The starting design is a nanobody that sits against helices and a strand of its target, a RelE/ParE family toxin from a type II toxin-antitoxin system. All structures and outcomes here come from a structural model, so they are plausible but untested by experiment.

Target sequence: MHELPLTADDHSVHSRGADTELAEAREWYAHQREDLDLEFMQSIDDAFSRIVANPHQYPNVYRSLRRCVVHRFPFAIFYELAVDEVKVIAVFHSRRDPERWKSRG

Starting nanobody: EVQLVESGGGLVQPGGSLRLSCAASGGFGRFDAMGWFRQAPGKEREFVAAILWRSGNTAYADSVKGRFTISADNSKNTAYLQMNSLKPEDTAVYYCAKLSLFGTYDWGQGTLVTVSS

Predicted starting complex, target first:
Amino acid sequence: MHELPLTADDHSVHSRGADTELAEAREWYAHQREDLDLEFMQSIDDAFSRIVANPHQYPNVYRSLRRCVVHRFPFAIFYELAVDEVKVIAVFHSRRDPERWKSRG
Amino acid sequence: EVQLVESGGGLVQPGGSLRLSCAASGGFGRFDAMGWFRQAPGKEREFVAAILWRSGNTAYADSVKGRFTISADNSKNTAYLQMNSLKPEDTAVYYCAKLSLFGTYDWGQGTLVTVSS
Repeated sequence: MHELPLTADDHSVHSRGADTELAEAREWYAHQREDLDLEFMQSIDDAFSRIVANPHQYPNVYRSLRRCVVHRFPFAIFYELAVDEVKVIAVFHSRRDPERWKSRG
Repeated sequence: EVQLVESGGGLVQPGGSLRLSCAASGGFGRFDAMGWFRQAPGKEREFVAAILWRSGNTAYADSVKGRFTISADNSKNTAYLQMNSLKPEDTAVYYCAKLSLFGTYDWGQGTLVTVSS
């Protein structure tokens, strides 16, 4: 299990979204080991494929928000379902304060 | 607004094949996908297949695995759904979609596929 420091969200609270969180995590893993960022992104792609194929398979964890665990990395994808559409709300480190993803959306 | 131009539907006998095409306008980010959903009379729309545009990862509904293959031609911004070994239960209106996980989905107008002897 690869660990990302929990300092990434300290300085940019109001501008953060899921795509920014992914970019920051990818960049961090790129500096840790050759190809680790590629392995991370492959795990994200695999999680995305699971969500798209069956978005109801993961139970609600808070109101309408659902959580898909990213394999091998300490991340989860948080998403909502709205009328046949998946909308990713956050890509969040598993040990992060739950209030940060609960306030999104 | 993304425009989706669908083609390829029609009438085919059980065991036959059809290939659906969907050309999309606009650019694709990493978490944009092209896919198909289908809706049979009296039933809810269901997922059929999708392909992530940049990675090429595919996803399929269990009911079509091994029979349907989704692919993409990035130079033409076009996705294809090859449907083999068609069964009467595959009869539906097939909707192409551009799936954006960080935005909204865009939907095609639908194309009728009828599998009947």

Numbering runs sequentially along each chain, and every edit is to the binder. In CDR1, F31 rests on target L22, M41, I44 and F48, while R30 forms a salt bridge with target D45. Binder F47, L52, N57 and A59 line the target helix from D45 to A53. In CDR3, L101 and Y105 hydrogen-bond to the backbone of the target strand, and F102 reaches the helix bearing target A18, D19 and L22. Each step is compared with the parent, the best design so far.

## Step 1: N57Y and L101V

What happens when N57Y in CDR2 is paired with L101V in CDR3?

Prediction: The variant scores below the parent. Binder N57 hydrogen-bonds to target D46, and L101 lies against target F48, V86 and V88. Tyrosine may lose that bond and valine may fall short of that patch, but the variant cannot be placed reliably.

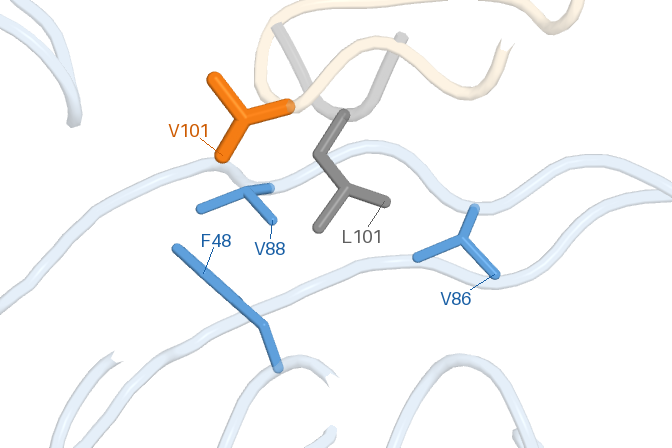
L101V near target F48, V86 and V88, with the old side chain gray, the new one orange and target residues blue. Each close-up shows one of several predicted models, with close polar atoms joined by dashes; the text counts only contacts that most of the models share.

## Step 2: Y105N

How does Y105N in CDR3 fare?

Prediction: It scores below the parent. The tyrosine lies along target E85 and V86 and hydrogen-bonds to both. Asparagine probably covers too little of this strand, although its own position is uncertain.

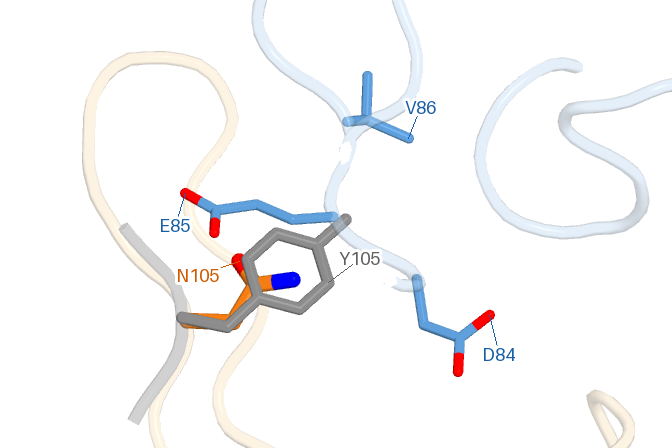
Y105N beside target D84, E85 and V86.

## Step 3: L52D and N57D

What do two aspartates, L52D and N57D, do in CDR2?

Prediction: Together they score far below the parent. Binder L52 touches target D45 and F48, and N57 bonds to target D46. No dependable binding arrangement emerges, plausibly because the new negative charges face an already acidic stretch of helix.

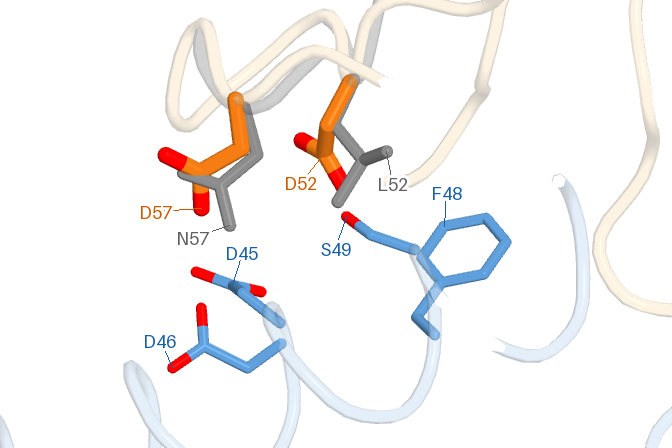
L52D and N57D, laid onto the parent's pose, near target D45, D46, F48 and S49.

## Step 4: L52H and Y105R

What follows from combining L52H with Y105R?

Prediction: This design scores far below the parent. Polar side chains replace both the leucine on target F48 and the ring on target E85 and V86. Arginine could in principle pair with that glutamate, but the complex is too uncertain to show this or to single out either edit.

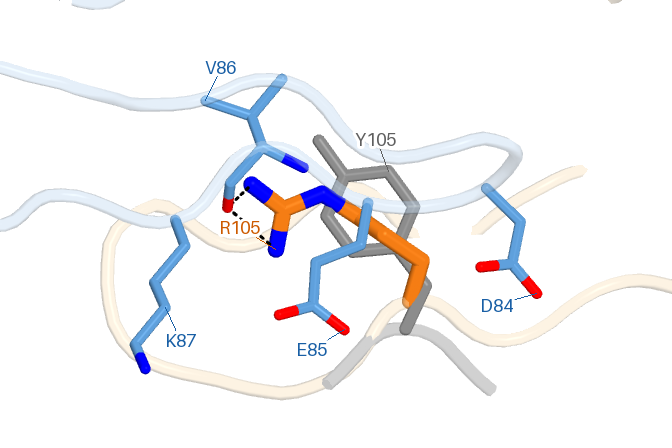
Y105R near target D84, E85, V86 and K87.

## Step 5: L52Y

What does L52Y do on its own?

Prediction: It scores far below the parent. The model finds no trustworthy placement, which suggests that the space beside target D45 and F48 suits a compact leucine better than a large ring with a hydroxyl.

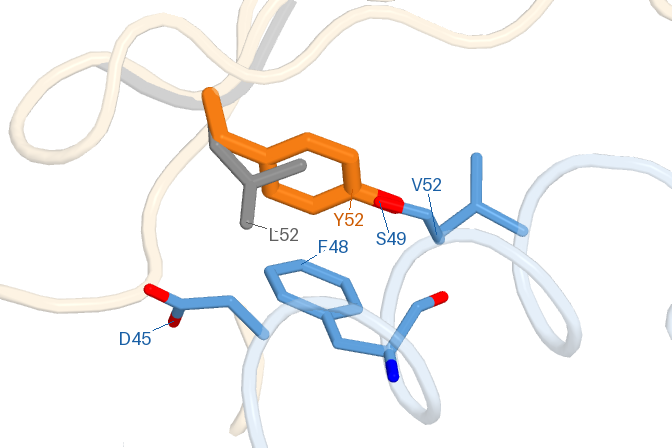
L52Y, laid onto the parent's pose, near target D45, F48, S49 and V52.

## Step 6: T58D and L101I

How does the design respond to T58D in CDR2 with L101I?

Prediction: The pair scores far below the parent. Binder T58 only grazes target S49, whereas L101 sits in a hydrophobic patch. Added charge or altered branching could be responsible, and the new contacts are too uncertain to decide.

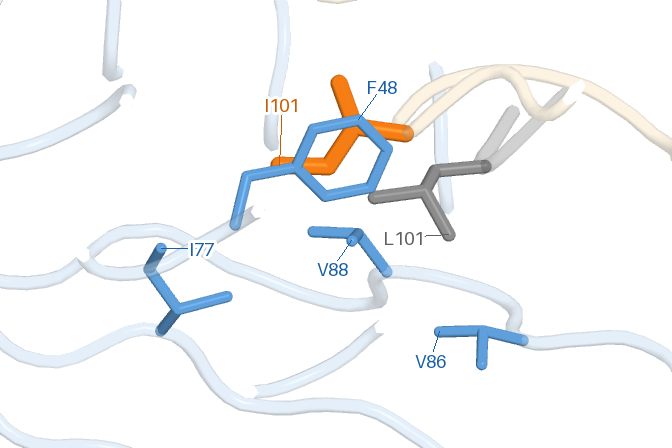
L101I among target F48, I77, V86 and V88.

## Step 7: L52Q and Y105F

Where do L52Q and Y105F leave the design?

Prediction: It scores far below the parent, and its docking is unresolved. Phenylalanine keeps the ring that meets target E85 and V86, while glutamine makes the contact with target F48 polar. The other losses involving binder position 52 cast suspicion on L52Q, but this step does not isolate it.

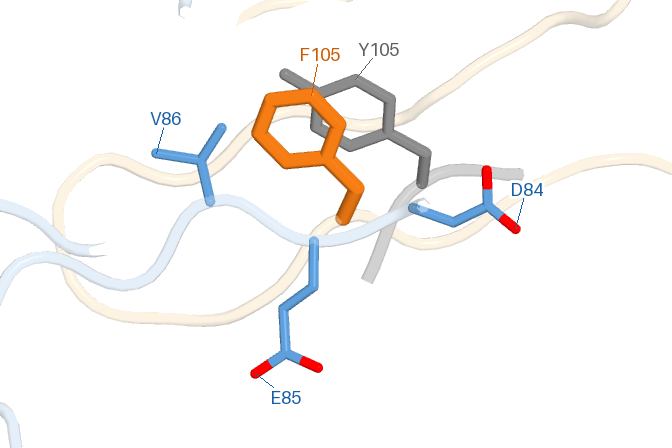
Y105F beside target D84, E85 and V86.

## Step 8: A50R

What is the effect of A50R in CDR2?

Prediction: The result scores far below the parent. The small alanine just brushes target V52, so a long, charged arginine may crowd the interface. The model cannot settle how this variant sits.

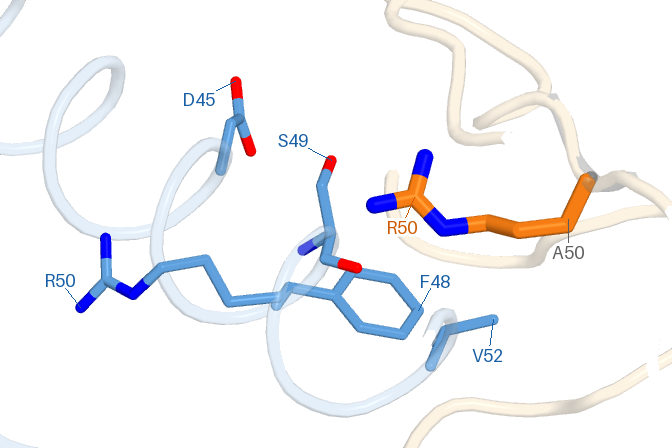
A50R, laid onto the parent's pose, near target F48, S49, R50 and V52.

## Step 9: R30Y

What comes of R30Y in CDR1?

Prediction: It scores above the parent and is carried forward. The arginine touches target M41 and pairs with target D45, but also lies near the positive target R26. Tyrosine keeps the methionine contact and gives up the salt bridge, and relief of charge repulsion may outweigh that loss. Elsewhere, binder F31 gains contact with target D45, binder S55 hydrogen-bonds to the same aspartate, and binder L52 reaches target S49.

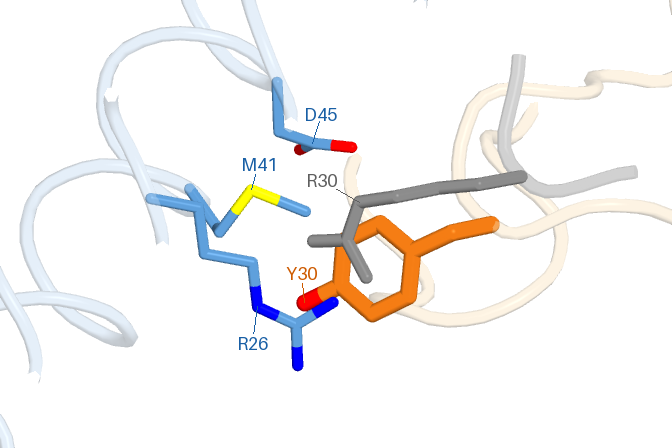
R30Y near target R26, M41 and D45.

## Step 10: S100N and L101I

How do the neighbouring CDR3 edits S100N and L101I fare?

Prediction: They score below the new parent. Binder position 100 still skims target F48, and position 101 still meets target F48 and V88. Framework W107 loses its contact with target D84, but these small shifts do not clearly explain the drop.

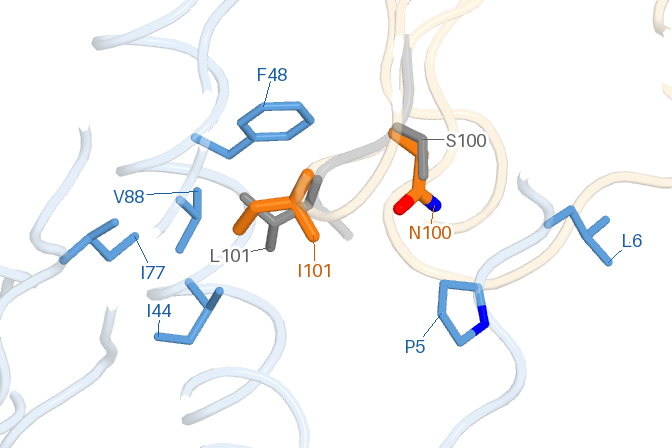
S100N and L101I near target I44, F48, I77 and V88.

## Step 11: G103S

Does G103S in CDR3 make a difference?

Prediction: It scores about level with the parent and is not kept. The glycine's faint contact with target V86 disappears, as does binder Y105's packing against that residue. Serine finds no lasting partner.

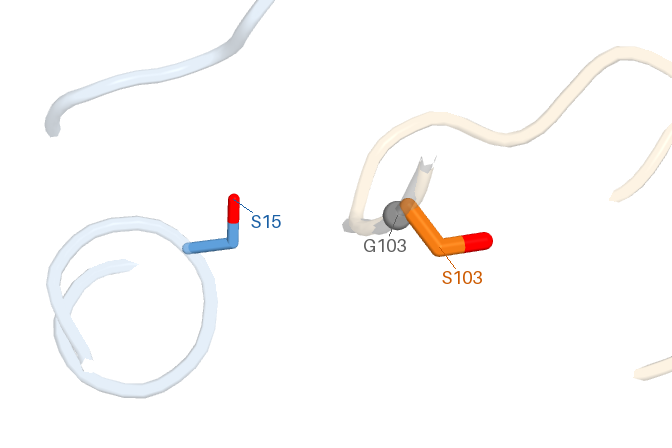
G103S near target S15.

## Step 12: R54S

What does removing a CDR2 charge with R54S do?

Prediction: The design scores about the same, so the parent stays. Neither side chain holds a steady contact with the target, which may explain the indifference. Binder W107 gains a hydrogen bond to target E85, while Y105 loses its packing against target V86.

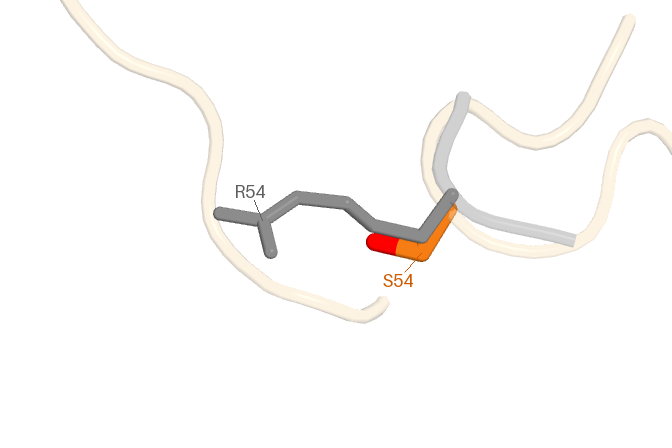
R54S, with no target residue close enough to be drawn.

## Step 13: A59S and S100N

What happens when A59S in CDR2 accompanies S100N?

Prediction: The combination scores far above the parent, and both edits are carried forward. Binder A59 rests on target A53, whereas serine only brushes target S49 and A53. Binder position 100 moves its light touch from target F48 to V86.

Larger changes occur elsewhere. Binder F31 gains target F48, and binder L101 trades packing against target V88 for V52 and V86. Binder L52 loses target S49, and N57 loses a hydrogen bond to target D45. The nanobody may be settling better over the hydrophobic surface, but neither edit is tested alone, so neither can take the credit.

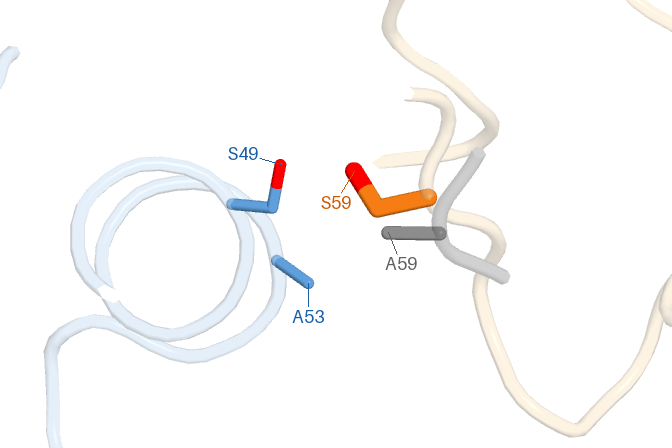
A59S beside target S49 and A53.

## Step 14: S55P

How does CDR2 respond to S55P?

Prediction: The variant scores far below the parent. The serine now makes only slight contact with target D45, yet with proline the binding mode becomes uncertain. Proline restricts the backbone and removes both an amide hydrogen and the hydroxyl, so it may distort the loop.

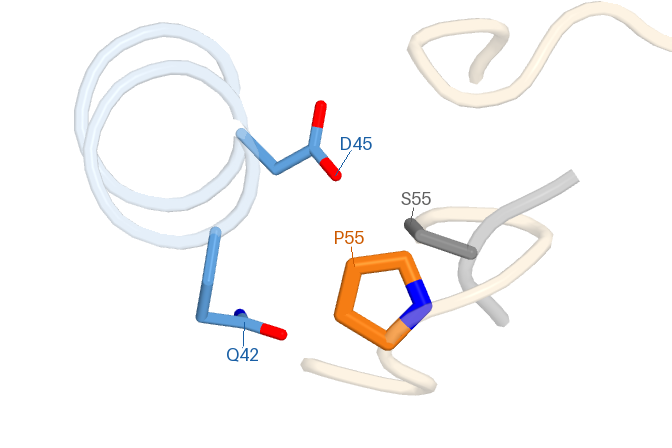
S55P near target Q42 and D45.

## Step 15: T104G

What changes with T104G in CDR3?

Prediction: It scores roughly even with the parent and is not retained. Both residues merely graze target E85, suggesting that this side chain contributes little. Binder L101 regains its packing against target V88 without evident benefit.

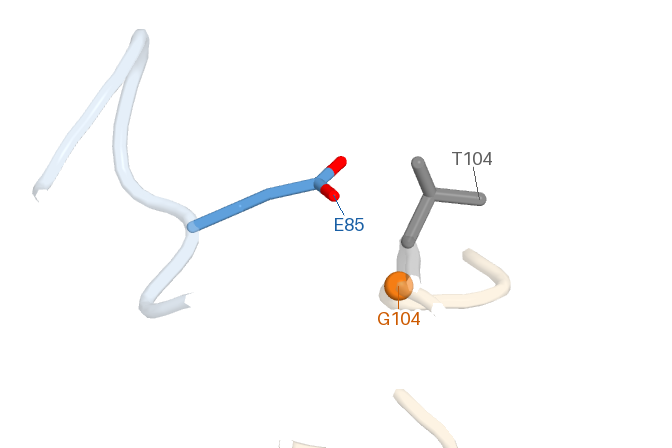
T104G beside target E85.

## Step 16: F102T

What results from exchanging a CDR3 ring for a small polar side chain with F102T?

Prediction: This design scores above the parent and replaces it. The phenylalanine contacts target A18, D19, L22, F48 and V88, while threonine only skims target K87 and V88. Binder Y30 gains contact with target L22 and D45, including a hydrogen bond to the latter. Binder F31 leaves target M41 and I44 and now lies on A18, D19, L22 and F48. Removing one ring apparently lets the CDR1 rings use much of the same surface.

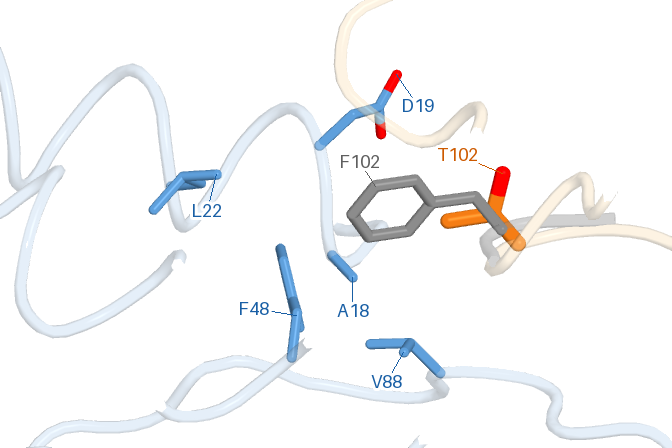
F102T near target A18, D19, L22, F48 and V88.

## Step 17: L101Q

How does L101Q in CDR3 fare?

Prediction: It scores far below the parent. The leucine nestles against target F48, V52 and V86, and its backbone hydrogen-bonds to that of target V88. The variant has no reliable placement, probably because this greasy patch fits leucine's shape and offers a polar amide few partners.

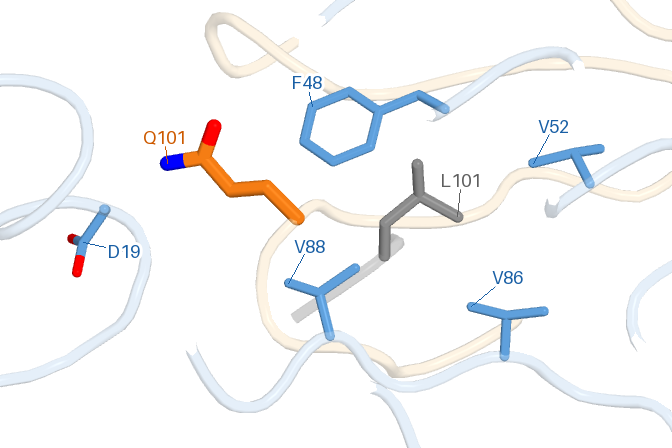
L101Q, laid onto the parent's pose, near target F48, V52, V86 and V88.

## The resulting design

The best design is the one from step 16, carrying R30Y, A59S, S100N and F102T. It scores far above the start, and its interface is predicted with confidence.

Final nanobody: EVQLVESGGGLVQPGGSLRLSCAASGGFGYFDAMGWFRQAPGKEREFVAAILWRSGNTSYADSVKGRFTISADNSKNTAYLQMNSLKPEDTAVYYCAKLNLTGTYDWGQGTLVTVSS

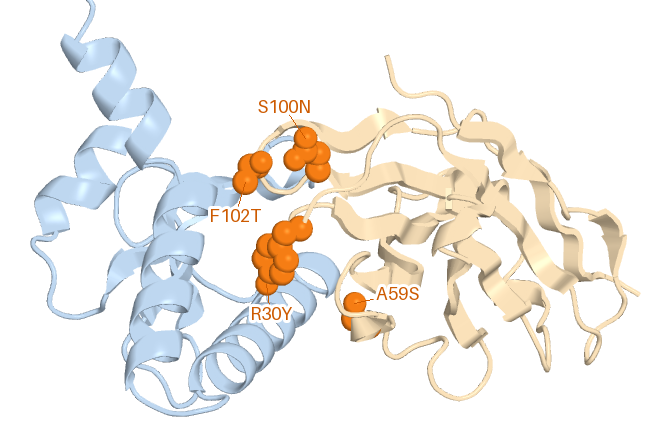
The whole final complex, with the target pale blue, the binder pale orange and the side chains that differ from the start as orange spheres.

## What this target wants

The predictions favor hydrophobic cover around target F48 and V52, supplied by binder L52 and L101 with support from F47 and L99. Every variant that replaces L52 or L101 scores lower, although only L52Y and L101Q are tested alone.

In CDR1, they favor aromatic rings at positions 30 and 31, covering target L22 and F48, together with a small residue at binder position 102. Along the target strand, they favor keeping binder Y105, while L101 supplies a backbone hydrogen bond and W107 bonds to target E85. Neutral polar residues at binder positions 55, 57 and 59 suit the helix around target D45, D46 and S49, with binder S59 and N100 supported only as a pair.

The predictions argue against paired acidic residues facing target D45 and D46, a long charged side chain at binder position 50, and proline at binder position 55. The edits tried at binder positions 54, 103 and 104 make little predicted difference.